# Side-chain replacements in a nanobody against a BcpO-related repeat protein

The target was a bacterial BcpO-related WXXGXW repeat protein, possibly just one domain of it. The site centred on a short, partly hydrophobic strand flanked by arginine-bearing loops, and the binder was a 126-residue nanobody.

Target sequence: MNPKRLHTALAGALLSLTLLSPAAEAARVVVKIGPPAARVEVRAGAPSPRHVWVGGYWRWDGRAHVWVAGGWQLPPRHRAVWVEGHWKKVRGGWTWVPGHWR

Starting nanobody: QVQLVESGGGLVQAGDSLRLSCAASGRTSRIGLMAWFRQAPGKEREFVAAILRSDGTTYYADSVRGRFTISKDNAKNTVNLRMNSLKSEDTAIYYCAAVFIGSSVDIHDPGDWAYWGQGTQVTVSS

Here is the predicted structure of the unmutated complex.
């Protein structure tokens, strides 16, 4: 009985931890200080017609917002579209929603 | 260095249109973003519009969106501001401004812009 309950509990806990931990870590950071205004990056032209500008953003480093510079990137798939990240107002402050290719 | 010279200002009536031009000279290949600012008497210099030279991305102050259009001619190193439906509130000295490729700016902060013209007066009578 106990080995089966422990095994079942471990498997359940591992699955629960696995499902919660990756998603929770990605979405758990709530920052009380909102981001400064976004900066305009004075970029050169694209290195090729396939490059997409991935804009810079304010990143919270635990103490302050720091600017992370943008750059030209090649999409991971033909015709992929970059969706810019943003800070979202939530209860208790702000949370970062990362950019992604769709 | 870069020199910026504005032209096209003048006296017009409310509802009129006007076109400003800014000519850049000197190290113009390094210029990446050009803008118009304006300063009314007794007020601080405020952002109007900007254009990125590399791909033509435009930025507008809310007060002018839909009425003003910024455009560029990279071959002539010029930036133009077409101002439609002018109001008395648009009366100001209009300044051209620029920054180099590689800069990162708060677009509304005059202190983030490296080069300025001497300005051209626009007066809108009611």
């Amino acid at each position: 009985m106990n080995p089966k309950r422990l095994h079942t509990a471990l498997a359940g806990a591992l699955l629960s931890l696995t499902l919660l931990s990756p998603a929770a870590e990605a979405a758990r950071v709530v920052v009380k200080i909102g981001p400064p205004a976004a900066r305009v990056e004075v970029r050169a032209g694209a290195p090729s017609p396939r490059h997409v500008w991935v804009g810079g953003y304010w990143r919270w480093d635990g103490r302050a917002h720091v600017w992370v510079a943008g750059g030209w990137q090649l999409p991971p798939r033909h015709r992929a579209v970059w969706v810019e990240g943003h800070w979202k107002k939530v209860r208790g402050g702000w949370t970062w929603v990362p950019g992604h290719w769709r | 260095q870069v020199q910026l010279v504005e032209s096209g200002g003048g006296l017009v009536q409310a509802g009129d249109s006007l076109r400003l031009s800014c000519a850049a000279s000197g190290r113009t290949s390094r210029i990446g973003l050009m803008a118009w600012f304006r300063q009314a008497p007794g007020k601080e210099r405020e952002f109007v519009a900007a254009i990125l030279r590399s791909d033509g991305t435009t930025y507008y102050a809310d007060s002018v969106r839909g009425r003003f259009t910024i455009s560029k001619d990279n071959a002539k190193n010029t930036v133009n501001l077409r101002m439609n439906s002018l109001k008395s509130e648009d009366t100001a000295i209009y300044y051209c401004a620029a920054v180099f490729i590689g800069s990162s700016v708060d677009i509304h902060d005059p202190g983030d812009w490296a080069y300025w013209g001497q300005g051209t007066q626009v007066t809108v009578s009611s």

All structures and binding outcomes here were computed, not measured. Numbering runs sequentially along each chain, not by an antibody scheme.

In the starting model, CDR3 made backbone hydrogen bonds to the target's V40 and V42, while the binder's D112 and D55 formed salt bridges with the target's R39 and R43, respectively. Every replacement was made in the nanobody, on the best design so far, called the template.

## L52R

L52 in CDR2 rested against the target's V42 and R43. Scoring L52R suggested much poorer binding, with no reliable pose. Putting a charge between a valine and another arginine may have been costly in this background.

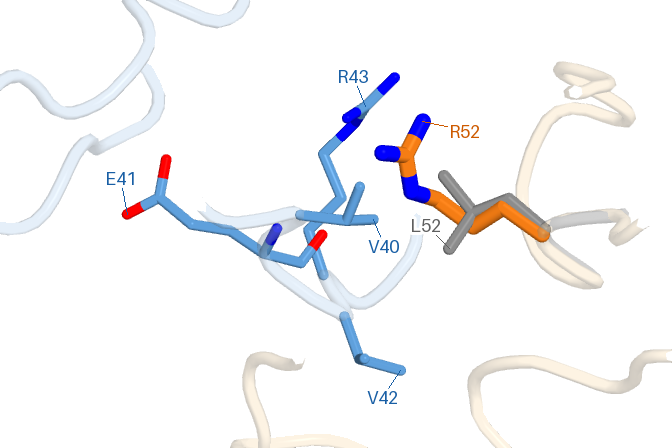
L52R laid onto the template's pose near target V40 to R43, with the old side chain gray, the new one orange and the target blue. The close-ups each come from a single predicted structure, whose polar contacts are dashed; only those that persist from model to model count as bonds in the text.

## S103T and I107P

In CDR3, S103 touched the target's V42 and bonded to its backbone, while I107 lay against V40. With both replacements, the nanobody was predicted to bind better, and this variant became the template.

The original contacts survived. Binder L33 also reached target V40, and binder S104 settled against R39 and E41. Threonine favors extended backbones and proline restricts motion, so either might have steadied the loop.

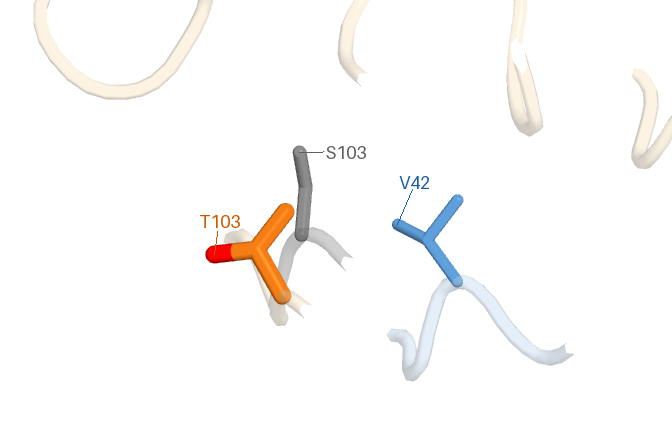
S103T beside target V42.

## L52A and T57E

L52 covered the target's V42 and R43, whereas T57 only grazed R43. Upon these replacements, the complex was predicted to form much less readily. No dependable pose emerged. Alanine may have left a gap, though the glutamate could also have contributed.

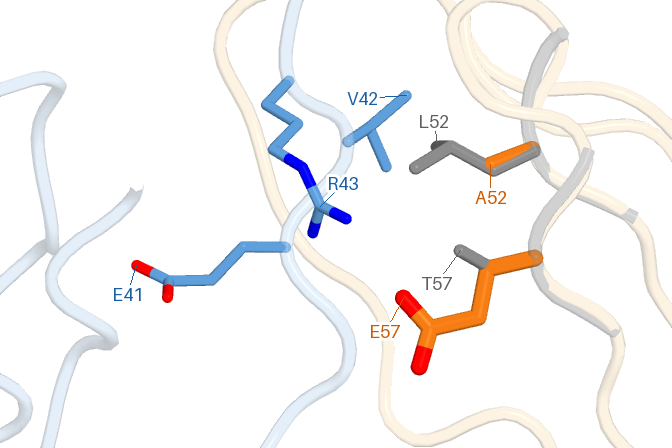
L52A and T57E laid onto the template's pose near target E41, V42 and R43.

## Y59R, V99I and S104T

Y59 contacted the target's V40, V99 contacted V42, and S104 hydrogen-bonded to R39 and touched E41. This variant's affinity was estimated to be far below the template's.

Binder R59 bonded to the target's A38 backbone but left V40, while I99 stayed on V42. Binder T104 reached target W67 but kept only its backbone bond to R39. Losing aromatic packing and a hydrogen bond plausibly outweighed the gains.

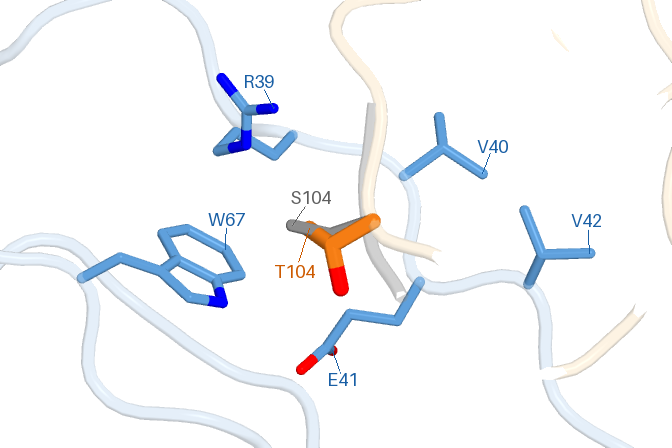
S104T near target R39, E41 and W67.

## L33G and S54R

L33 in CDR1 touched both target valines, and S54 bonded to the target's R43 backbone and lay against A44. The calculation suggested poorer binding for this pair.

Glycine hardly reached V42. The new arginine lay along target A44 and G45 without serine's bond, and binder D55 lost its salt bridge. Both the thinner hydrophobic cover and the lost polar contacts probably hurt.

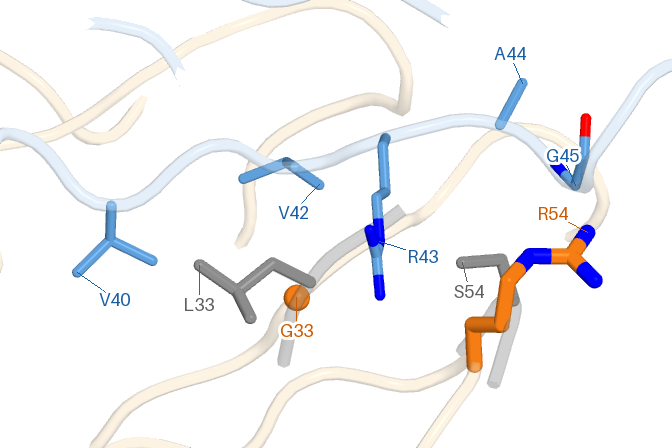
S54R and L33G near target V40, V42, R43, A44 and G45.

## G32Y, L52F and I101V

G32 skimmed the target's V42, L52 sat on V42 and R43, and I101 met A44. With these replacements, the nanobody was expected to bind much worse.

Binder Y32 and V101 both contacted target R43 and A44, and F52 covered the two valines. However, binder S54 lost its contacts and L33 left V40, suggesting that the added rings displaced useful neighbors.

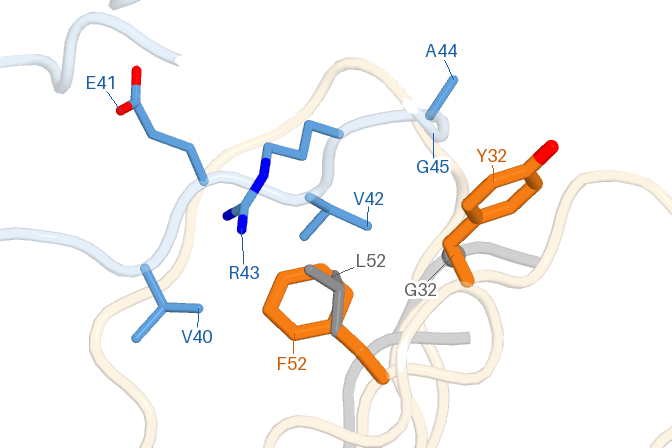
L52F and G32Y along target V40 to G45.

## L52R with T103 and P107 present

L52, still against the target's V42 and R43, was again changed to arginine, now on the updated template. The modelled complex formed less readily. The nanobody adopted a different pose, with R52 bonded to the target's R43 backbone, so the original arrangement apparently accommodated this replacement poorly on its own.

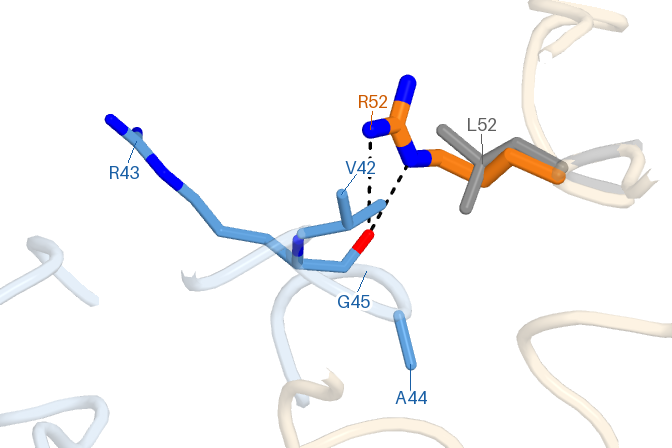
L52R near target V42 to G45, with the old binder laid onto the new pose.

## F100M, S104N and D106Y

F100 and D106 only brushed the target's V42 and R39, respectively, while S104 hydrogen-bonded to R39. Estimated affinity fell far below the template's, and no pose was convincing. Losing serine's hydroxyl may have mattered, but there were no contacts to distinguish the three effects.

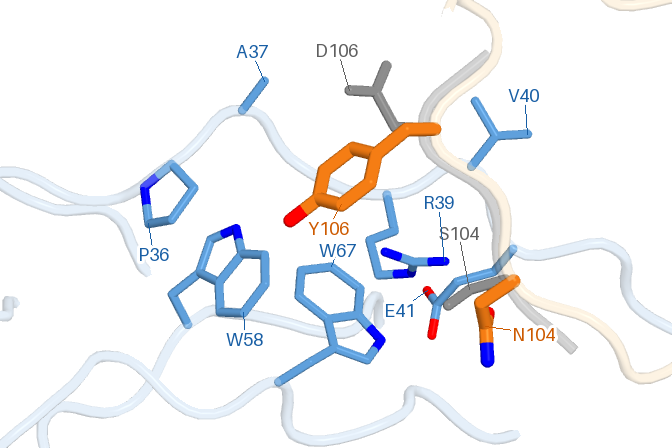
S104N and D106Y near target A37, R39, E41, W58 and W67.

## T57I, Y59F and D112L

T57 lay at the edge of the target's R43, Y59 touched V40, and D112 paired with R39. Scoring suggested much poorer binding.

The pose changed, moving binder F59 onto target V42 and leaving I57 and L112 without stable contacts. Leucine cannot make a salt bridge, which may have released an anchor.

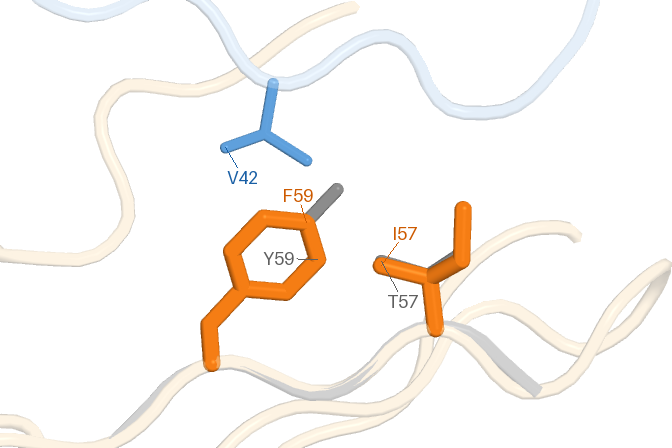
Y59F and T57I with target V42, the old binder laid onto the new pose.

## P107Y

P107 rested on the target's V40. With tyrosine there, the nanobody was predicted to bind worse. The ring still reached V40, but binder T103 no longer packed against V42. Proline's compact, constrained shape perhaps suited the loop better.

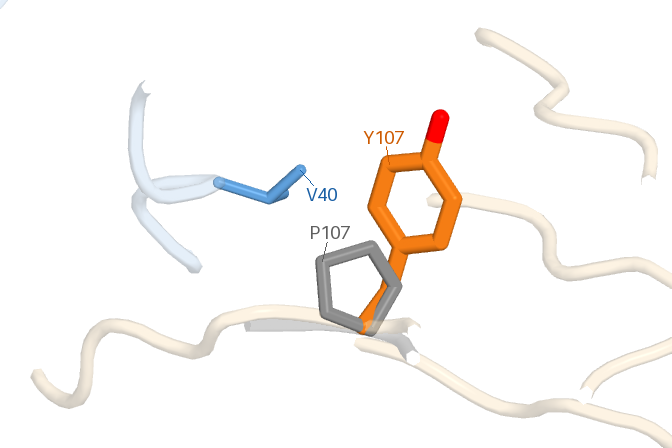
P107Y beside target V40.

## S54Q, Y59S and G102A

S54 and G102 bonded to the target backbone at R43 and V42, respectively, and Y59 covered V40. Upon replacement, the complex was computed to form less readily.

Alanine kept the backbone bond, but glutamine made only glancing contacts and serine at 59 made no lasting ones. Binder L33 also left target V40, so reduced cover of that valine was one likely cost.

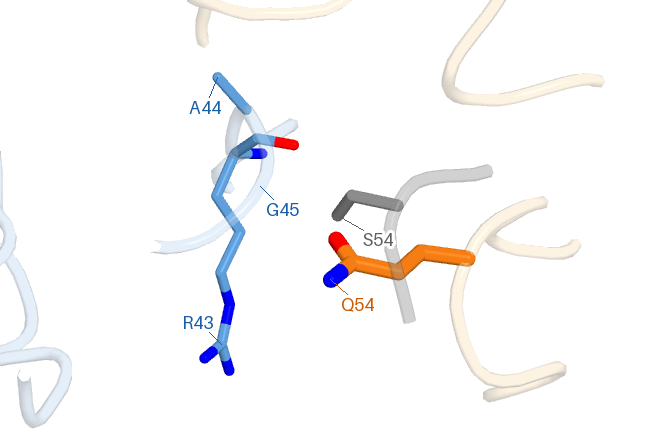
S54Q near target R43, A44 and G45.

## S104K, V105L and D106N

S104 bonded to the target's R39, V105 to the V40 backbone, and D106 grazed R39. This variant's estimated affinity was lower than the template's.

Leucine added packing on target V40, lysine touched E41, and asparagine brushed A37. Binder T57 gained a bond to R43, but position 104's bonds to R39 vanished, along with D112's salt bridge. Loosening that arginine probably contributed.

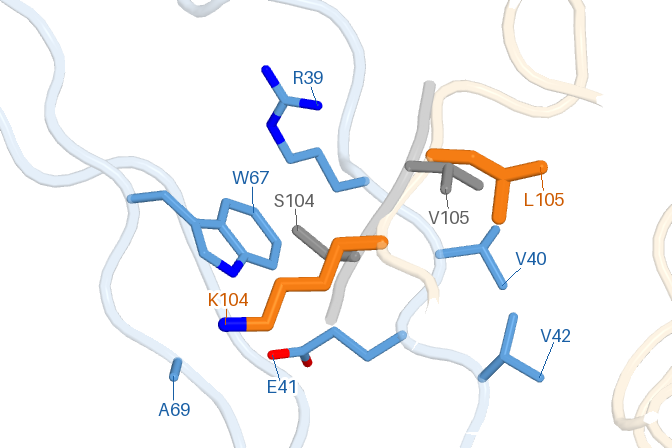
S104K and V105L near target R39 to V42 and W67.

## D106W

D106 made only marginal contact with the target's R39. Scoring D106W suggested better binding, and it became the template.

Tryptophan lay against target A37, R39 and W58 and hydrogen-bonded to the A37 backbone. Its broad ring apparently used surface that aspartate had left uncovered, outweighing the lost packing of binder L33 on V40 and T103 on V42.

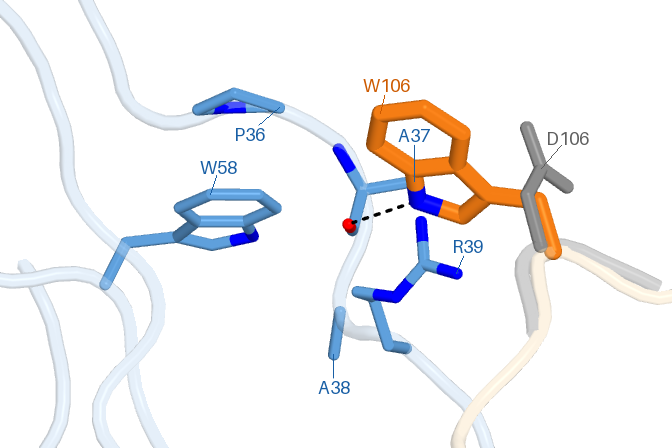
D106W near target P36, A37, A38, R39 and W58.

## L33I, I101V and V105A

L33 touched the target's V42, I101 touched A44, and V105 bonded to the V40 backbone. With these replacements, the nanobody was expected to bind much worse, and its placement was uncertain. Altered branching and two smaller side chains may have spoiled the fit.

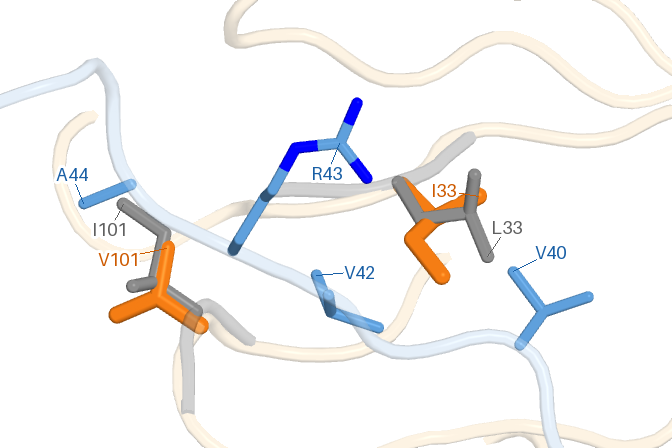
L33I and I101V laid onto the template's pose near target V40, V42, R43 and A44.

## S54R

S54 still bonded to the target's R43 backbone and touched A44. Upon S54R alone, the predicted complex formed less readily.

The new arginine sat close to target R43, and binder D55 again lost its salt bridge. Charge repulsion may have contributed, but glutamine had also failed to keep the backbone bond, suggesting that this spot favored serine's short reach.

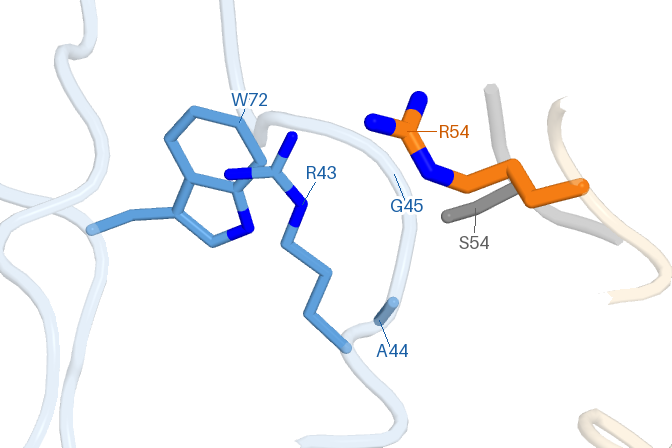
S54R near target R43, A44, G45 and W72.

## L33M, L52R and D109V

L33 contacted the target's V42, L52 contacted V42 and R43, and D109 had no persistent target contact. Affinity was estimated to be higher than the template's, so all three replacements were carried forward.

Methionine spanned both target valines. Binder R52 bonded to the target's E41 backbone and lay against R43 despite their like charges, while W106 added contacts with P36 and A38. V109 remained off the target.

L52R had twice lowered predicted binding alone, so context seemed to matter. Methionine may have supplied the valine cover that L52 gave up, but no variant isolated this, and W106 was now present too.

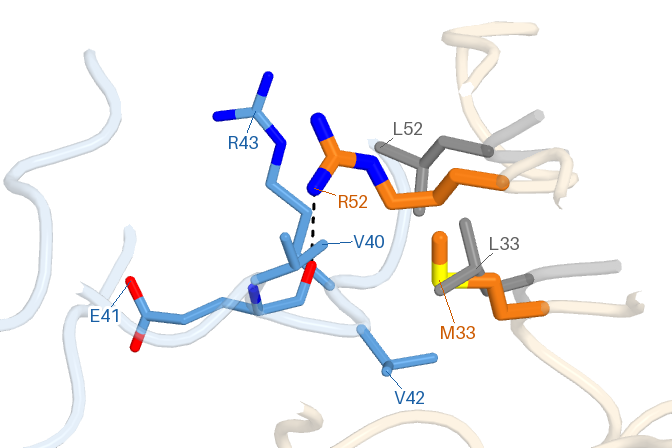
L52R and L33M along target V40 to R43.

## M33V and T103N

M33 covered the target's V40 and V42, and T103 bonded to the V42 backbone. The calculation suggested much poorer binding and gave no trustworthy pose. Valine lacks methionine's reach and asparagine is less suited to strands than threonine, so either could have been responsible.

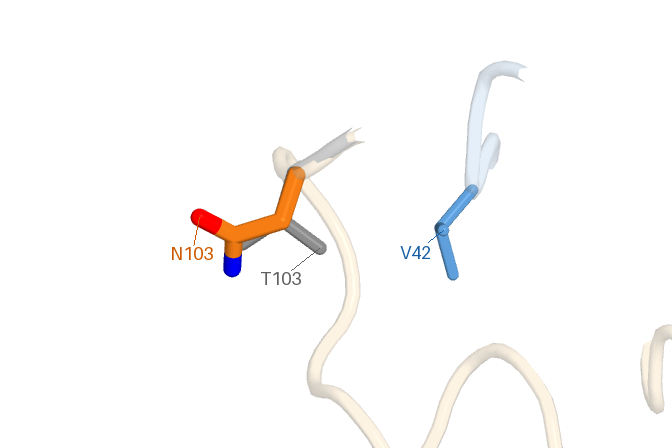
T103N laid onto the template's pose beside target V42.

## The final design and what the target favored

The best design carried L33M, L52R, S103T, D106W, P107 in place of I107, and D109V. It had a confidently modelled interface and far better predicted binding than the starting nanobody.

Final nanobody: QVQLVESGGGLVQAGDSLRLSCAASGRTSRIGMMAWFRQAPGKEREFVAAIRRSDGTTYYADSVRGRFTISKDNAKNTVNLRMNSLKSEDTAIYYCAAVFIGTSVWPHVPGDWAYWGQGTQVTVSS

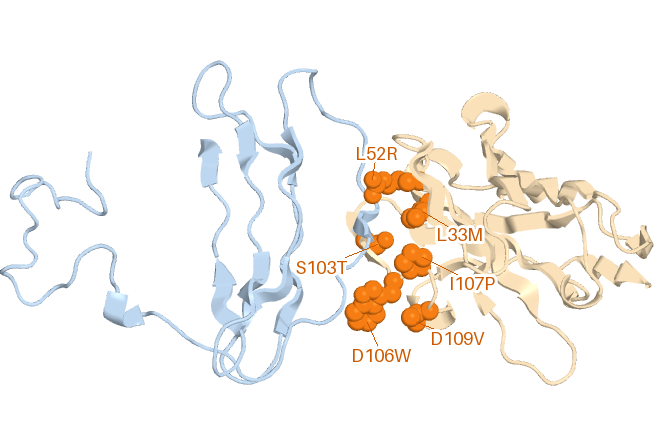
The final complex, with the target pale blue, the binder pale orange and side chains that differ from the start as orange spheres.

The predictions favored CDR3 backbone bonds from G102, T103 and V105 to the target's V42 and V40, with hydrophobic cover from binder M33, Y59, V99 and P107. They also favored tryptophan at binder position 106, against the target's P36 to R39 loop and W58, the only gain traced to a single replacement.

Each target arginine was best held by a serine and an aspartate: binder S104 and D112 for R39, and S54 and D55 for R43. The predictions argued against enlarging those serines, losing the salt bridges, shrinking the side chains over the valines or putting tyrosine at 107. Arginine at 52 was favored only in combination with the other final replacements.